The target is a polymerase nucleotidyl transferase domain-containing protein from Streptomyces venezuelae.

Target sequence: MMGVLPDLDPKTGLLPPGRYPASLSHLERAYVSAPGFADSSTRRHLWEEWQCHRAIVEAETGDIARTWLGGSFVSAKLDPGDIDVTYLLHSHVYDALDRDSLVSLDDLTDRSWCVERGMRIDAT

Starting minibinder sequence: QSDREKLKKIKKAFGKPDEVPAASDKKLKKVLNMIKKAYKKGQGMIESEGKTPSKPMSVEEFKKLGV

Every structure and outcome here is a computed view of the interface, not a laboratory measurement.

## Mutant 1: E47Y

With E47Y, the binder's predicted affinity for the target falls. In the binder's second strand, E47 forms salt bridges with target R19 and R66 and a hydrogen bond with target W68. Tyrosine keeps the backbone pairing and rests against target R19, P21 and W68, but gives up those polar side-chain links. A site flanked by arginines probably prefers a negative charge, and the starting design remains the baseline.

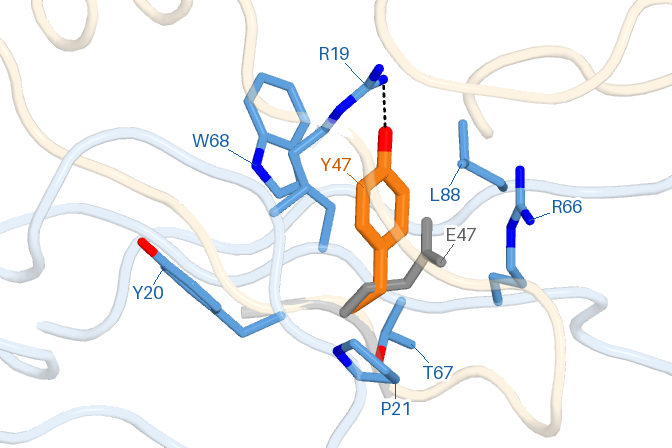
E47Y beside target R19, R66 and W68, with the old side chain gray, the new one orange and target residues blue. In every panel, a dashed line is a polar contact in that particular model; the text counts only contacts that most of the models share.

## Mutant 2: D18S+E49S

Were the binder to take on D18S+E49S, the expected result would be a loss of binding. Serine at loop position 18 preserves the backbone hydrogen bonds to target S91, and loop position 49 only grazes the target before and after. Binder V31 loses contact with target T86, but the local contacts do not explain the decline.

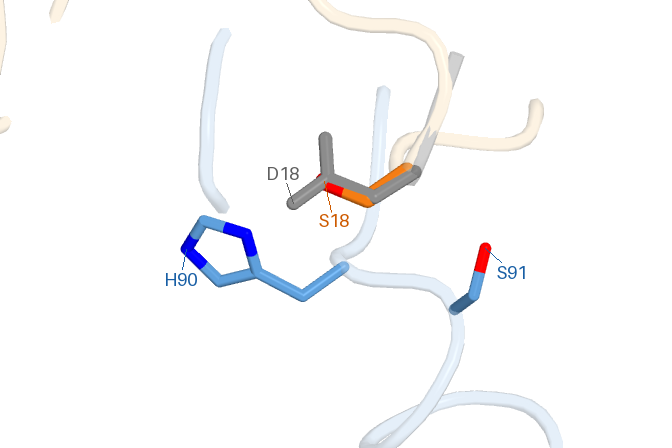
D18S beside target H90 and S91.

## Mutant 3: I35M+Q43R

The I35M+Q43R swaps reduce modelled affinity. In the binder's second helix, methionine meets target W68 as isoleucine does. In the following loop, arginine still lies against target L14 and G71 but lacks glutamine's hydrogen bond to the G71 backbone. That bond may matter, though neither swap is tested alone.

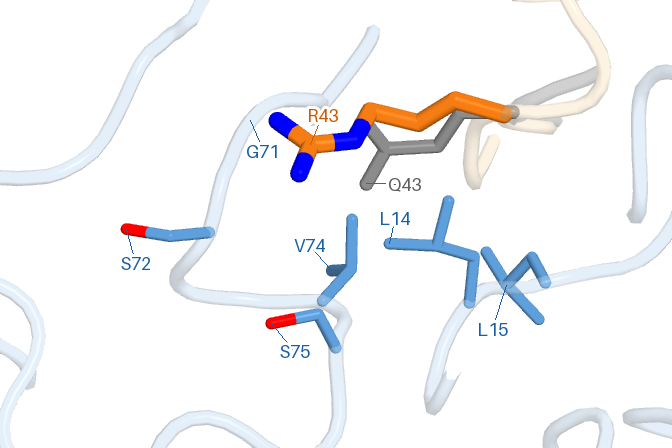
Q43R near target L14, G71 and S72.

## Mutant 4: I35F+Y39H

Modelling I35F+Y39H suggests poorer binding. Both swaps lie in the second helix, where phenylalanine maintains the contact with target W68. Binder Y39 covers target G18 and R19 and hydrogen-bonds to that arginine, whereas histidine finds no lasting partner. The shorter ring may be unable to reach, although the added bulk at position 35 could also contribute.

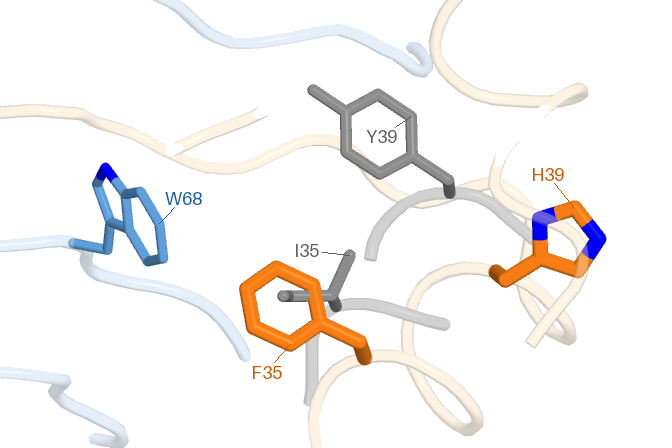
I35F+Y39H with target W68, the old binder overlaid on the new pose.

## Mutant 5: A38P+V59M

Under A38P+V59M, the interface is predicted to become far weaker. In the baseline, binder A38 makes a backbone hydrogen bond with target G18, while V59 in the third helix just brushes target P17. The mutant cannot be placed reliably, so its contacts are unknown. Proline lacks an amide hydrogen and plausibly distorts the second helix, but its effect cannot be separated from that of V59M.

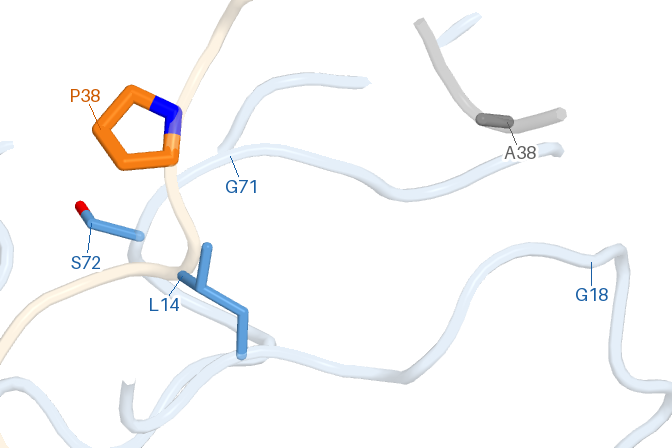
A38P near target L14, G18 and G71, the mutant overlaid on the earlier design's pose.

## Mutant 6: K27L

Against the baseline, K27L is predicted to make a poorer binder. From the second helix, K27 donates a hydrogen bond to the backbone of target T109. Leucine's side chain has no donor and settles against target T124 instead. The nonpolar contact apparently does not repay the loss of lysine's charged tip.

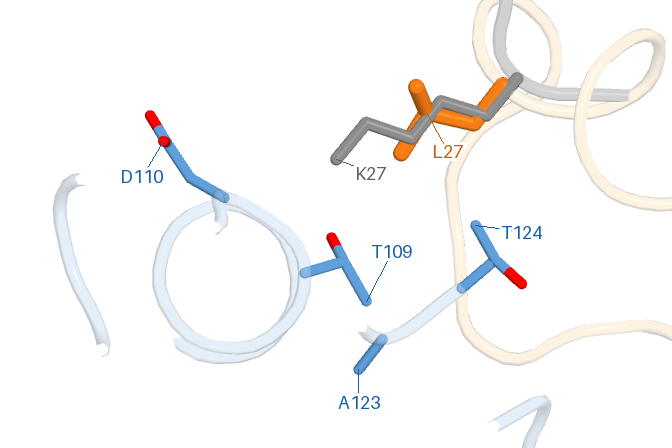
K27L near target T109, D110 and T124.

## Mutant 7: M45F+K55I

With M45F+K55I, computed affinity drops. In the second strand, binder M45 nestles against target R19 and W68; phenylalanine keeps the backbone bonds but loses this packing. Loop position 55 gives up only a glancing contact with target R19. A rigid ring may fit less well than flexible methionine, and the bond between binder A38 and target G18 also disappears.

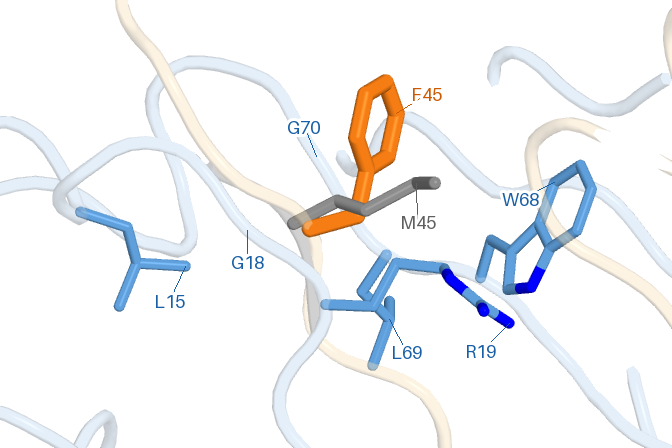
M45F among target G18, R19 and W68.

## Mutant 8: F14Y+E47L

Adopting F14Y+E47L would be expected to cost the binder some affinity. Position 14, in the first helix, shifts from target W68 to R19. Leucine at 47 retains the backbone pairing but forfeits the salt bridges to target R19 and R66 and the hydrogen bond to W68. This echoes E47Y and again points to the acid, though F14Y may share the cost.

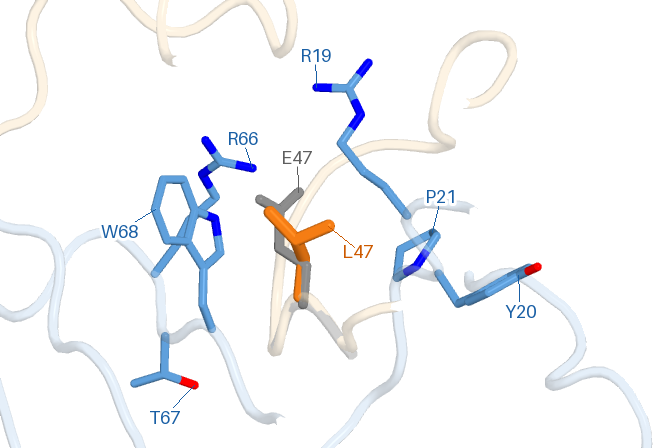
E47L beside target R19, R66 and W68.

## Mutant 9: S54V

The S54V swap is roughly neutral for predicted affinity. Binder S54, in the loop after the second strand, hydrogen-bonds to target R66, while valine makes no persistent contact. That bond seems dispensable, and the swap is not carried forward.

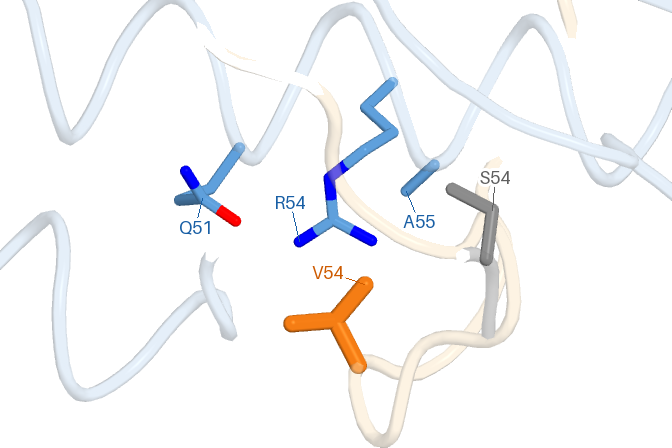
S54V with target Q51, R54 and A55, the old binder overlaid on the new pose.

## Mutant 10: Y39N+G50K

The prediction for Y39N+G50K suggests poorer binding. The swaps remove the binder ring that lies over target G18 and R19, and put a positive charge in a loop skirting target A65 and R66. No dependable pose emerges, so lost packing and charge repulsion are only possible explanations.

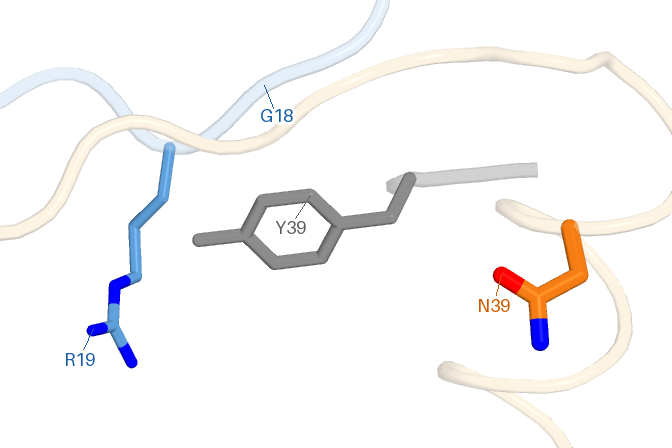
Y39N near target G18 and R19, the mutant overlaid on the earlier design's pose.

## Mutant 11: M45D

Under M45D, the modelled interface becomes weaker. Aspartate keeps the strand's backbone bonds and gains a salt bridge with target R19, yet methionine's packing against R19 and W68 is gone. Binder I35 also parts from target W68. Together with M45F, this suggests that a pliable nonpolar chain is worth more here than a complementary charge.

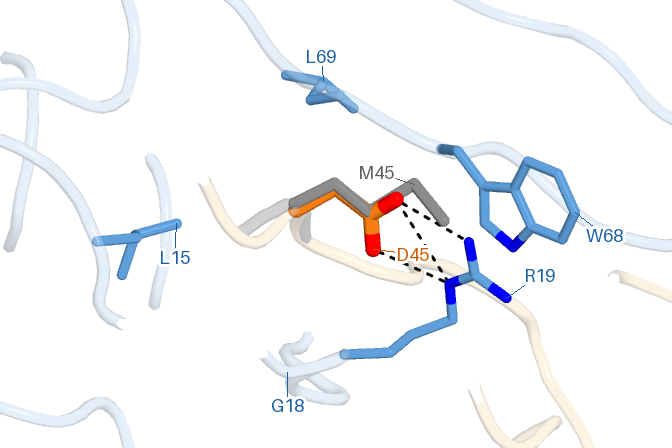
M45D among target G18, R19 and W68.

## Mutant 12: V59S

Compared with the baseline, still the starting design, V59S is predicted to bind less well. Valine and serine both make only marginal contact with target P17, so the interface offers no clear explanation. Valine may help hold the third helix against the rest of the binder.

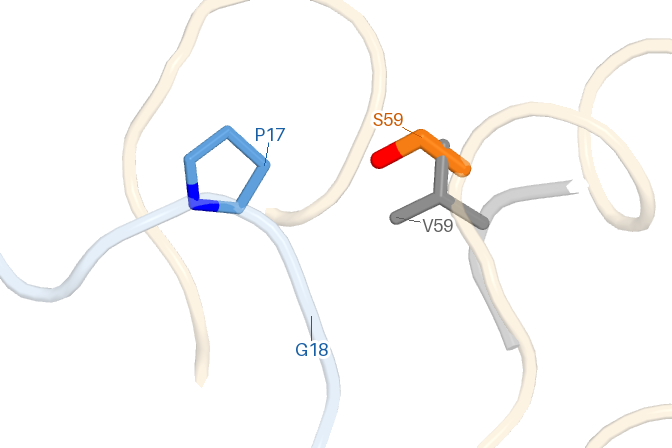
V59S near target P17 and G18.

## Mutant 13: P17Y

With P17Y, predicted affinity rises sharply. Binder P17, in the loop before the first strand, has no stable target contact, whereas tyrosine lies against target R66. New hydrogen bonds also join binder D18 to target S91 and binder S48 to target T67. Aromatic rings pair well with arginine's flat charged group, and removing proline may also let the loop settle. P17Y joins the baseline.

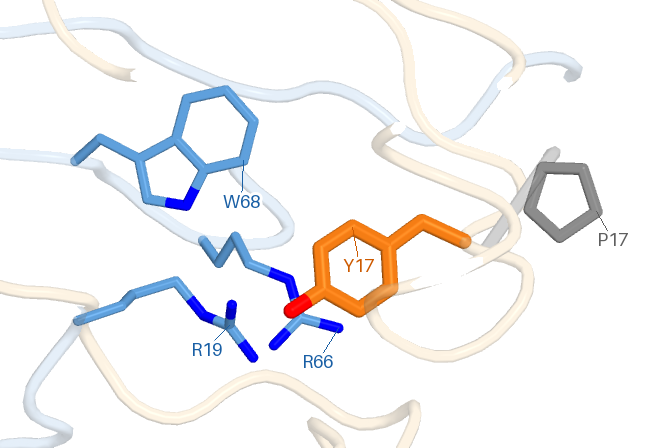
P17Y near target R19, R66 and W68.

## Mutant 14: A22M

Were the binder to take on A22M, predicted binding would hardly change. Just past the first strand, binder A22 bonds to the backbone of target Y87 and touches L89 and L105. Methionine keeps these and adds packing with target V57, Y87 and T109. However, binder Y17 leaves target R66 and binder E19 leaves target L89, so gains and losses may cancel. The baseline keeps alanine.

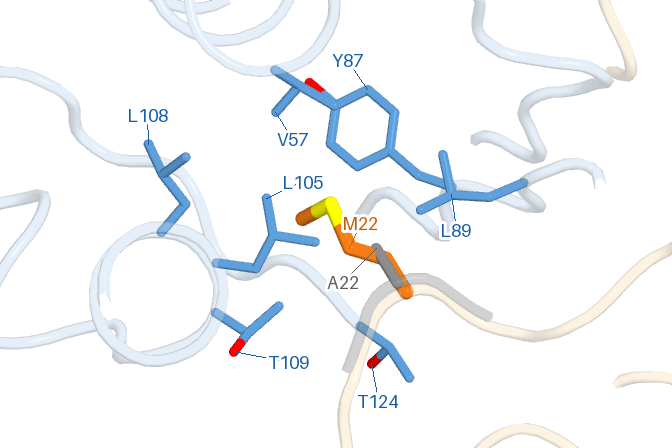
A22M among target V57, Y87, L89 and L105.

## Mutant 15: K16I+S48A

The K16I+S48A swaps enhance computed affinity. Binder loop residue K16 has no lasting contact in this baseline, and isoleucine leans on target R66, while binder Y17 and E19 stop packing there. In the second strand, alanine keeps the backbone pairing with target T67 and trades serine's other hydrogen bonds for packing. Both sites may suit nonpolar groups, but neither swap can be credited alone. Both join P17Y in the baseline.

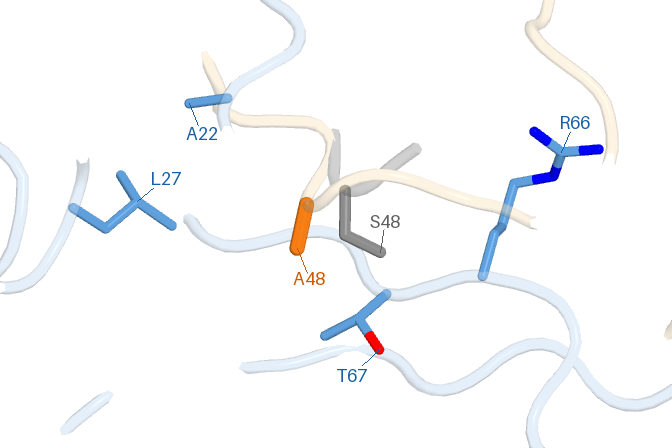
S48A near target A22, L27, R66 and T67.

## Mutant 16: K26P+K27R

Modelling K26P+K27R suggests much poorer binding. In the baseline, binder K26 forms a salt bridge with target D106, and binder K27 reaches target T109 and T124. The mutant's placement is too uncertain to read contacts from. Arginine preserves a positive charge, so proline in the second helix is the likelier cause, though the pair leaves this unproven.

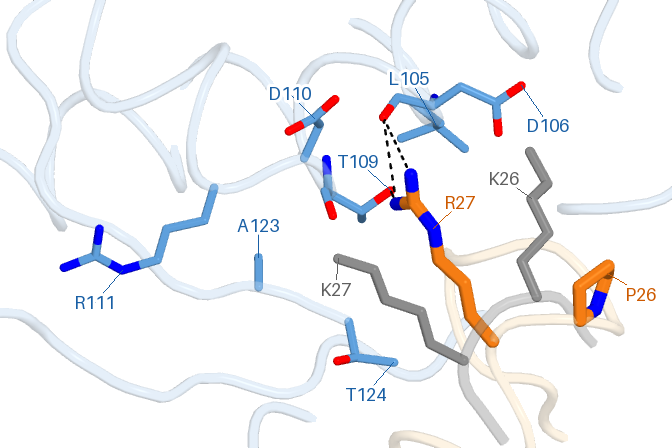
K26P+K27R near target D106, T109 and T124.

## Mutant 17: A22M

Under A22M, now on the baseline containing K16I+S48A, the predicted interface becomes neither clearly stronger nor weaker. Methionine extends alanine's packing from target L89 to V57, Y87 and L105. Meanwhile binder E19, S24 and K26 lose their respective contacts with target L89, Y94 and D106. The larger side chain again seems to gain at its neighbours' expense, and it is not kept.

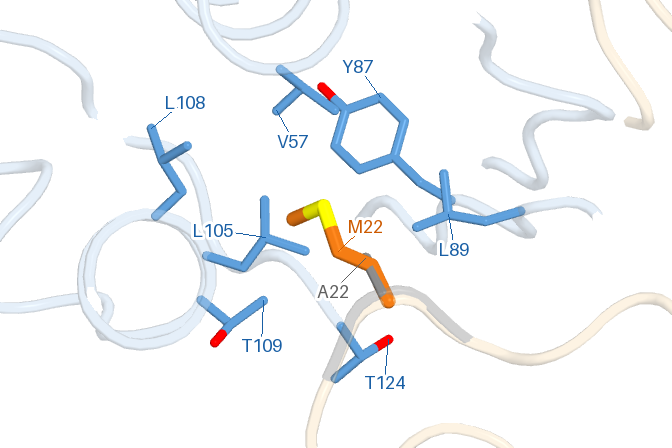
A22M among target V57, Y87, L89 and L105.

## Mutant 18: P56N

Against the baseline, P56N is predicted to leave binding about the same. This loop proline only skims target R19, while asparagine hydrogen-bonds to its backbone. Binder K51 gains a bond to target I64, but binder Y39 loses its bond to target R19, and binder S24 and K26 lose contacts too. The exchange appears even, and proline stays.

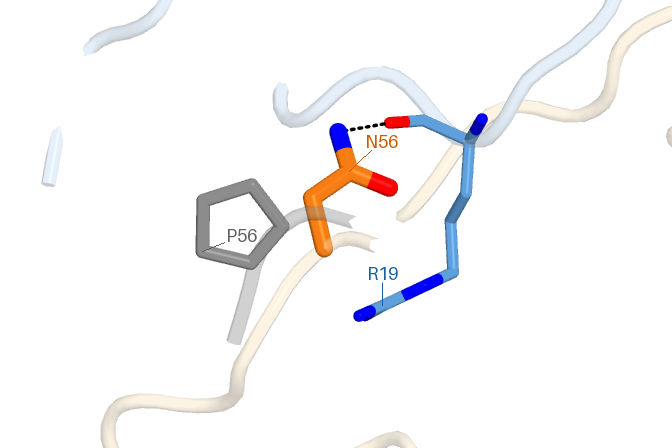
P56N beside target R19.

## The resulting design

The best design carries K16I+P17Y+S48A. It is predicted to bind far better than the start, and its interface is modelled with confidence.

Final sequence: QSDREKLKKIKKAFGIYDEVPAASDKKLKKVLNMIKKAYKKGQGMIEAEGKTPSKPMSVEEFKKLGV

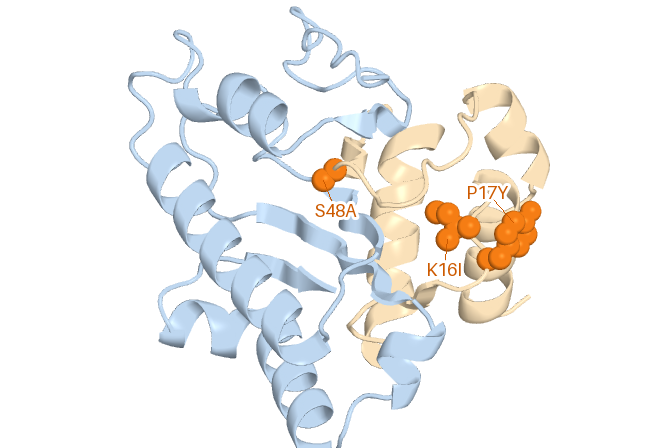
The whole final complex, with the target pale blue, the binder pale orange and the K16I+P17Y+S48A side chains as orange spheres.

## What this target wants

The predictions favor a binder that pairs backbone to backbone along two stretches. Binder residues 18 to 22 follow target Y87, L89 and S91, while binder residues 44 to 49 run between target L15 to A22 and T67 to L69. In the latter stretch, they favor flexible, nonpolar methionine at 45 against target R19 and W68, and glutamate at 47 between target R19 and R66. Binder I46 sits among the target's leucines and V74, although no swap tests it.

The largest predicted gain comes from tyrosine in place of proline at binder position 17. Its packing on target R66 does not persist in the final design, so the benefit may lie partly in loop shape. Isoleucine at 16 and small, nonpolar alanine at 48 add to it as a pair. Elsewhere in the binder, the predictions favor keeping lysine at 27 and valine at 59 and, on the weaker evidence of paired swaps, A38, Y39 and Q43.

They argue against removing the acid at 47 or placing one at 45. Paired swaps also cast doubt on an aromatic ring at 45 and on prolines in the second helix. Extra bulk at 22 or a new hydrogen bond from 56 brings no predicted benefit, so a new contact is best weighed against what the rest of the interface gives up.